Designing a nanobody against a Paenibacillus DinB-like protein

The target is a DinB-like domain-containing protein from an unclassified Paenibacillus: MMQSLTEETGDRKYSPGKWSIKEVLGHVADTERIMAYRMLCIARGDRTPLPGYDENEYMAGASFAASGLSDILKDYSAVRCSTLTLLRGIMEEAWLRTGTANNGLISARALAAIIAGHERHHIHIIQERYLSIV

The starting nanobody, numbered sequentially along its chain, is: QVQLQESGGGSVQAGGSLRLSCVASGSISNLDVVDWYRQAPGKQRELVAGITGDSNTAYGDFVKGRFTISRDNAKNTVYLQMDSLKPEDTAVYYCAAIAFSGSSGYRSYWGHGTQVTVSS

Co-folded model of the target and the binder:
Amino acid sequence: MMQSLTEETGDRKYSPGKWSIKEVLGHVADTERIMAYRMLCIARGDRTPLPGYDENEYMAGASFAASGLSDILKDYSAVRCSTLTLLRGIMEEAWLRTGTANNGLISARALAAIIAGHERHHIHIIQERYLSIV
Amino acid sequence: QVQLQESGGGSVQAGGSLRLSCVASGSISNLDVVDWYRQAPGKQRELVAGITGDSNTAYGDFVKGRFTISRDNAKNTVYLQMDSLKPEDTAVYYCAAIAFSGSSGYRSYWGHGTQVTVSS
Repeated sequence: MMQSLTEETGDRKYSPGKWSIKEVLGHVADTERIMAYRMLCIARGDRTPLPGYDENEYMAGASFAASGLSDILKDYSAVRCSTLTLLRGIMEEAWLRTGTANNGLISARALAAIIAGHERHHIHIIQERYLSIV
Repeated sequence: QVQLQESGGGSVQAGGSLRLSCVASGSISNLDVVDWYRQAPGKQRELVAGITGDSNTAYGDFVKGRFTISRDNAKNTVYLQMDSLKPEDTAVYYCAAIAFSGSSGYRSYWGHGTQVTVSS
């Protein structure tokens, strides 16, 4: 679990030029906020085209390396809580609505799946590459 | 890079059946979300059916139990079984997937489409 991470481990990188664990966790939280915003708009029937974003620009602007791991984890948890309450309020028919994000057609349900899959992917990488047992 | 390839389209008489396949290939580690869309001439592209990595399914209202979406994770393939086809089902069918490619993230991918023609 992420709660077992320490400040020392949070600064770990598995290769030069790769993000630290803190930066990966911050990126996951940033992405969840953006996908949840897209999900909200589309589920509400707002058909305004939604822009893309550049994750590297967000990383550069965020300075996660200078933040404490505990603060990053607090934000991570708050974002997830917000996402979960949004999910509970979306009606069956609203999940099937579609809109345009980053110039691509996507449904509200697909955005919920992206949030879960994106986290699963990065947790797997942290476990396999940053915290390797072997 | 990830590629999606649809197959199984063709011509069939009303009341017939077709099975569409969407196969993901390339640098892919999993196929988390797959949706089938269709677009008839002069119409907007519309969601037909979707399936998640944990096999949750959703169907557009016009399907009315005639279509079944399923997945074979070992083959990175998603199927759309289309039964009791009607001329109104005539369209180009596209698969769209959220899939992981490389270490850099999840991306949305689209196939090139497969034509389904249902004659009366």

All structures and binding outcomes here are computed predictions, not measurements.

What does G50R do in the nanobody's CDR2? It brings a large predicted loss. Glycine sits at the edge of target R109, and the mutant has no reliable pose, perhaps because arginine adds bulk and repels that positive neighbor. The starting design remains the template, the best design so far.

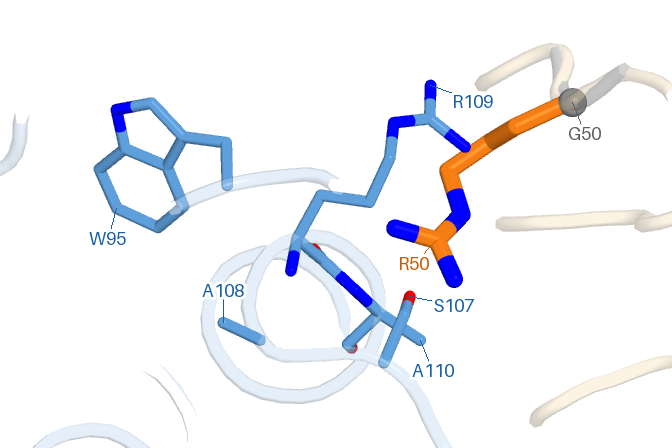
G50R is overlaid on the earlier pose, with the old residue gray, the new orange, and target residues including S107 and R109 blue. Throughout, dashed lines are the polar contacts of just the one model drawn; a bond that most other predictions lack is treated as absent in the text.

How does S103D in CDR3 fare? It scores above the template and replaces it. Serine has no stable partner, whereas aspartate forms a salt bridge with target K18, a likely source of the gain. Binder F100 also picks up target I114, G117 and H118, while binder Y106 leaves G117.

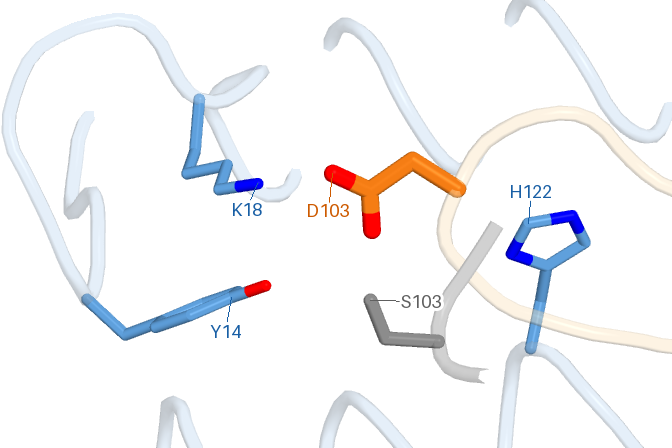
S103D is shown in the new pose with target Y14, K18 and H122.

Does S101P, in the same loop, make a difference? The mutant scores about level and is not kept. Serine only brushes target H121, so proline seems to give up little by making no lasting contact.

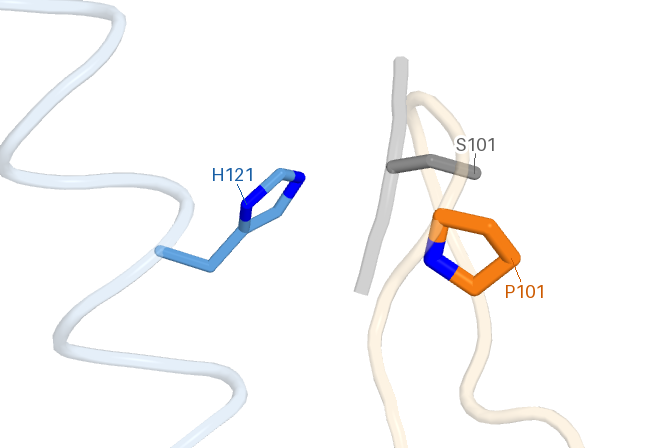
S101P is shown with target H121.

What about D32T+D35N in CDR1? The pair scores far below the template. Binder D32 lightly touches target G117 and R120, and binder D35 grazes target S107 and A110. The mutant cannot be placed confidently, which such faint contacts do not explain, and either substitution could be responsible.

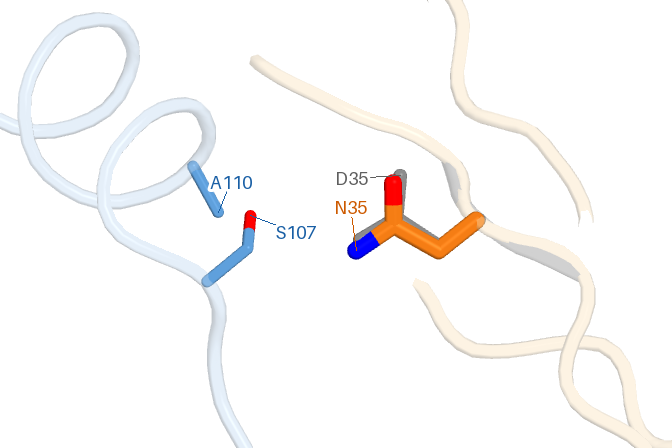
D35N is overlaid on the earlier pose beside target S107 and A110.

And D32N+T57Y, spanning CDR1 and CDR2? The prediction is essentially unchanged, so the template stays. Asparagine drops the aspartate's light contacts, tyrosine skims target R109 just as threonine does, and binder T52 gains a hydrogen bond to R109. The charge at binder position 32 appears dispensable in this combination.

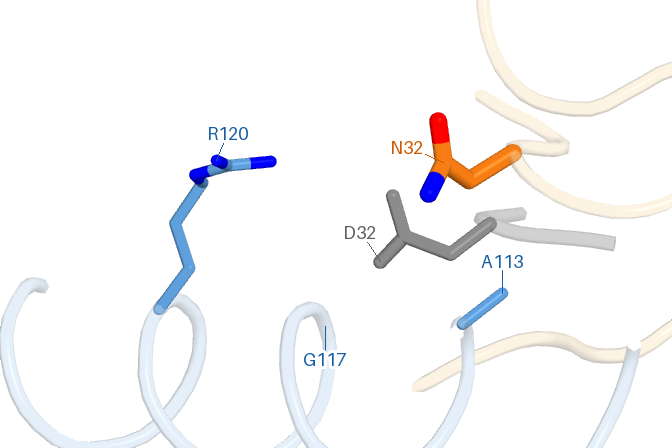
D32N is shown with target A113, G117 and R120.

What happens with G50F? A large predicted loss follows, with no trustworthy pose. Phenylalanine is uncharged, so repulsion from target R109 cannot explain both this result and G50R. A rigid ring may simply fit poorly where glycine leaves a gap next to polar target residues.

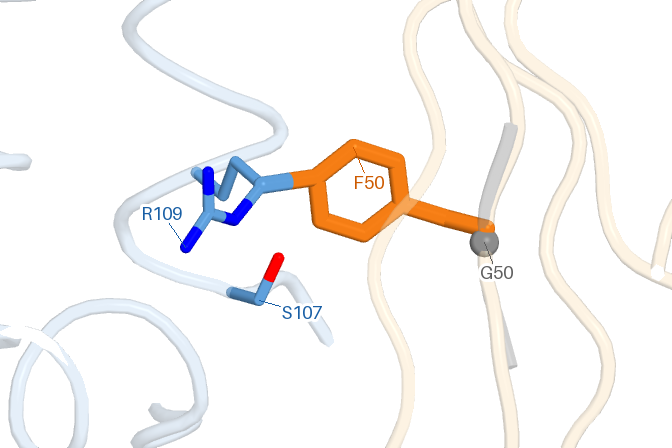
G50F is shown with target S107 and R109.

How does CDR3 respond to G102P? The mutant scores below the template. Glycine's backbone hydrogen bond to target H121 disappears, and binder F100 comes away from target I114 and G117, though other contacts form. Proline restricts the backbone and lacks an amide hydrogen, either of which could matter.

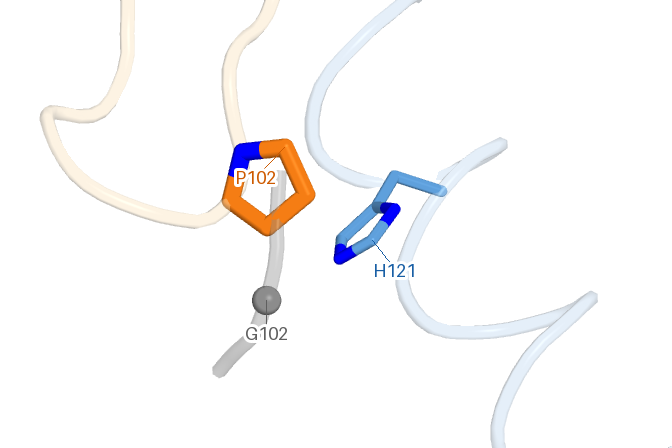
G102P is shown with target H121.

What does I98M change in CDR3? It scores on a par with the template and is set aside. Both side chains rest against target I114, suggesting that this hydrophobic spot accepts more than one shape. Binder F100 and Y106 rearrange their contacts with no clear net effect.

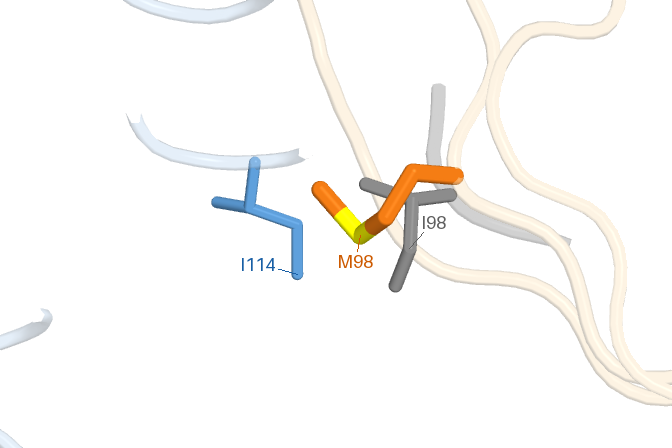
I98M is shown with target I114.

Where does G102A land? It is a predicted loss. As with proline, the backbone bond to target H121 goes, and binder Y106 loses target M35, this time along with its hydrogen bond to target R38. Since even a methyl group is costly, the loop probably relies on glycine's small size or flexibility.

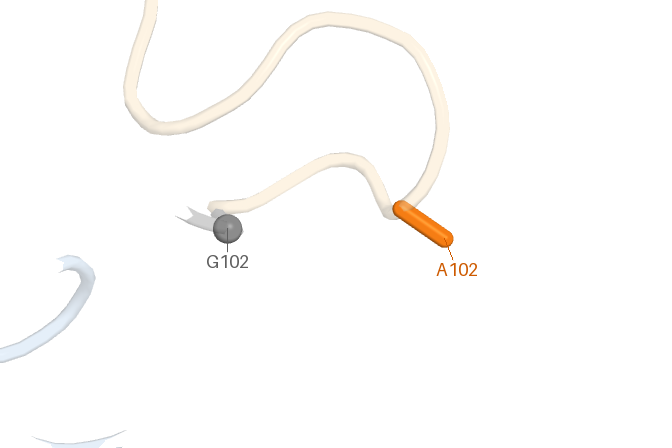
G102A is shown in the new pose, with no target residue close enough to draw.

What comes of T52I in CDR2? It gives a predicted gain and becomes the template. Threonine scarcely reaches target R109 and A113, but isoleucine packs against both, and framework Y37 gains contact with target T98. A larger nonpolar side chain plausibly suits alanine's methyl group and arginine's hydrocarbon stem.

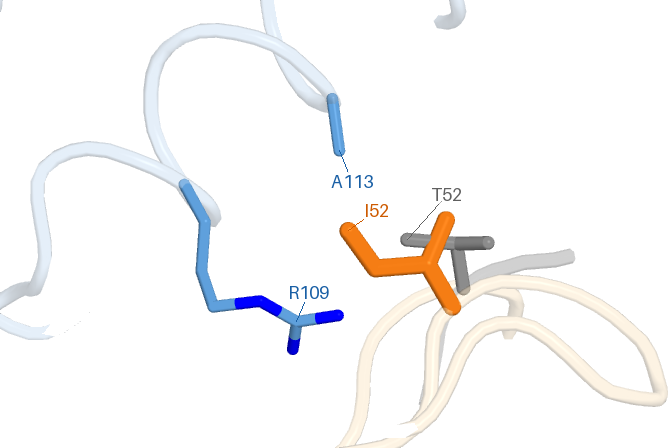
T52I is shown with target R109 and A113.

How about A58P, further along CDR2? It scores below the new template. Alanine lies against target R109, whereas proline meets target L96 instead. Binder N56 loses its hydrogen bonds to R109, and binder Y37 loses target T98, so proline may distort the segment that holds the arginine.

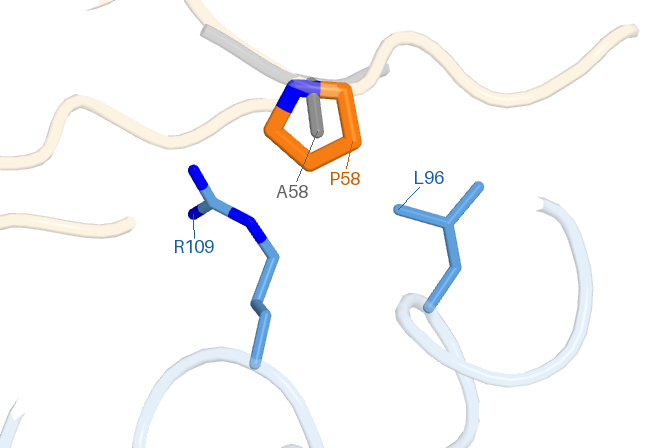
A58P is shown with target L96 and R109.

What does A58E+F100Q yield? The predicted loss is large, and no dependable pose emerges. In the template, binder A58 touches target R109, while binder F100 covers target I114, G117, H118 and H121. Giving up that broad aromatic contact is a plausible cause, but its effect cannot be separated from that of A58E.

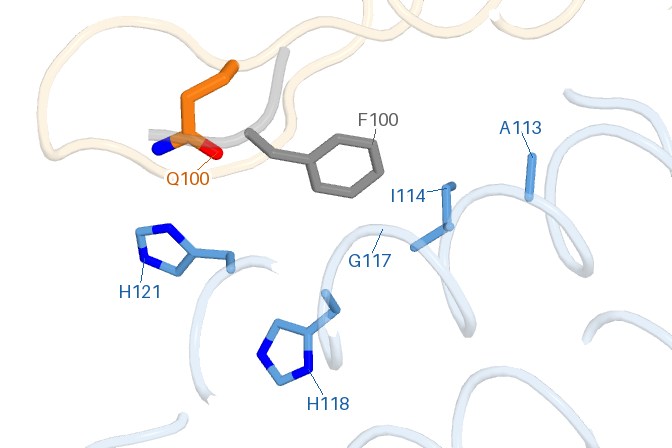
F100Q is shown with target A113, I114, G117, H118 and H121.

Which way does I52V+G102N go? It scores below the template. The shorter valine keeps target A113 but no longer packs against target R109, and binder Y37 loses target T98. Asparagine preserves the backbone bond to target H121. Reduced packing could explain the result, though replacing glycine may carry its own cost.

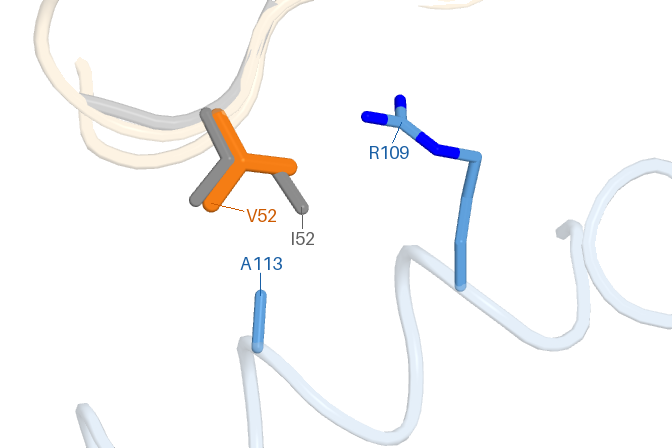
I52V is shown with target R109 and A113.

What is the effect of I98D? This mutant scores far below the template. Aspartate still sits against target I114, so the contacts alone do not explain the drop. Given that methionine is tolerated, the likely problem is burying a charge against a hydrophobic surface.

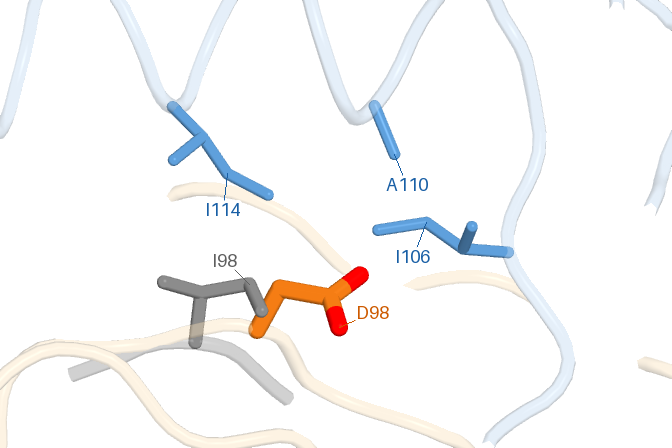
I98D is shown with target I106, A110 and I114.

How does I52E compare? The result is a predicted loss. Glutamate retains target A113 but gives up the packing against target R109 without forming a salt bridge, and binder N56 loses a hydrogen bond to that arginine. Nonpolar packing appears more useful at this position than an opposite charge.

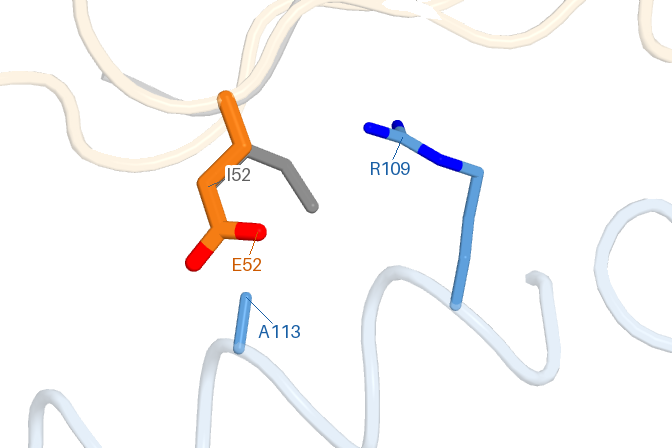
I52E is shown with target R109 and A113.

What about G50E+D103S? The pair scores above the template and takes its place. Binder E50 packs against target R109, forms a salt bridge with it and hydrogen-bonds to target S107. The restored serine trades the salt bridge with target K18 for contact with target E55. Binder A58, I98 and G102 also gain contacts with target L96, I106 and H27, respectively.

Position 50 thus has room for a side chain, and glutamate's flexibility and negative charge may suit it where arginine and phenylalanine do not. Neither substitution is tested alone on this template, however, so the predicted gain belongs to the pair.

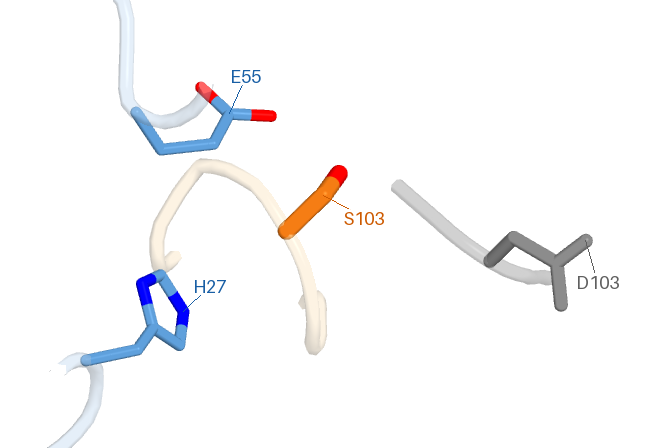
D103S is shown in the new pose with target H27 and E55.

Does S103Y shift the prediction? Not appreciably, and serine stays. Tyrosine keeps the contact with target E55 and also reaches target W19, but the added aromatic packing brings no evident benefit.

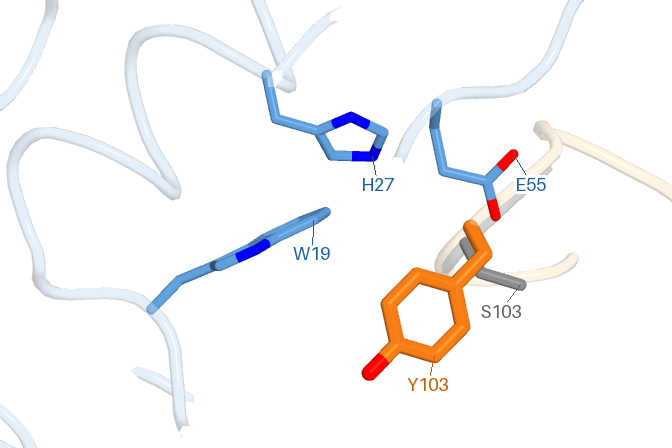
S103Y is shown with target W19, H27 and E55.

How does S103D+S104L fare? It scores about even with the template and is not carried forward. Aspartate swaps target E55 for the salt bridge with target K18. Where binder S104 only grazes the surface, leucine packs against target W19 and E55, and its backbone hydrogen-bonds to target H27 and H118. Binder F100 and G102 gain histidine contacts too, but binder V33, I98 and F100 lose target A110, I106 and A113, respectively, so the changes may cancel.

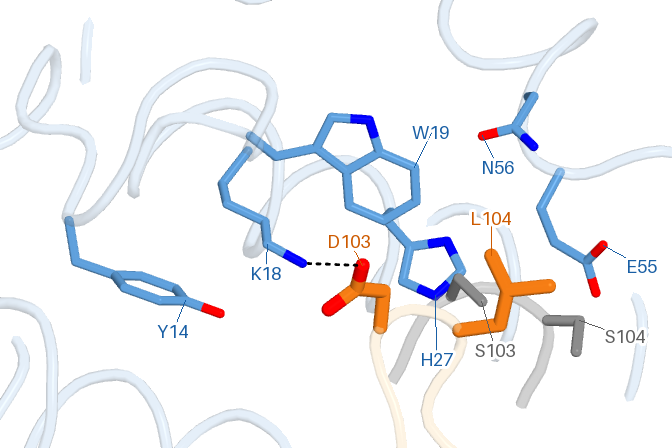
S103D+S104L is shown in the new pose with target residues including K18, W19, H27 and E55.

The best design overall is G50E+T52I, with position 103 back at its original serine. It scores far above the starting nanobody, and its interface is confidently predicted. Its sequence is: QVQLQESGGGSVQAGGSLRLSCVASGSISNLDVVDWYRQAPGKQRELVAEIIGDSNTAYGDFVKGRFTISRDNAKNTVYLQMDSLKPEDTAVYYCAAIAFSGSSGYRSYWGHGTQVTVSS

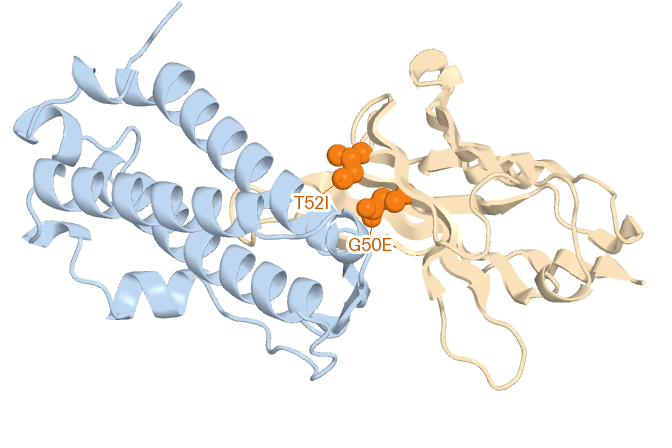
The final complex has the target in pale blue and the binder in pale orange, with the G50E and T52I side chains as orange spheres.

The predictions favor a binder that surrounds target R109 with complementary chemistry. In CDR2, E50 supplies negative charge, I52 supplies nonpolar packing that extends to target A113, N56 supplies hydrogen bonds, and the small A58 touches both R109 and target L96. Framework Y37, R45 and W110 gather around target L105, while binder L47 meets target L96 and T98.

In CDR3, they favor a hydrophobic residue at 98 against target I114, and glycine at 102, whose backbone bonds to target H27, H118 and H122 in the final model. That model also keeps the aromatic F100 along target A113, I114 and G117, and binder Y106 against target M35, I106 and I114, with a hydrogen bond to target R38. Position 103 looks more permissive once E50 is present.

The binder substitutions predicted to be costly are arginine or phenylalanine at 50, glutamate at 52, proline at 58, aspartate at 98, and alanine or proline at 102. D32T+D35N, A58E+F100Q and I52V+G102N are disfavored as pairs.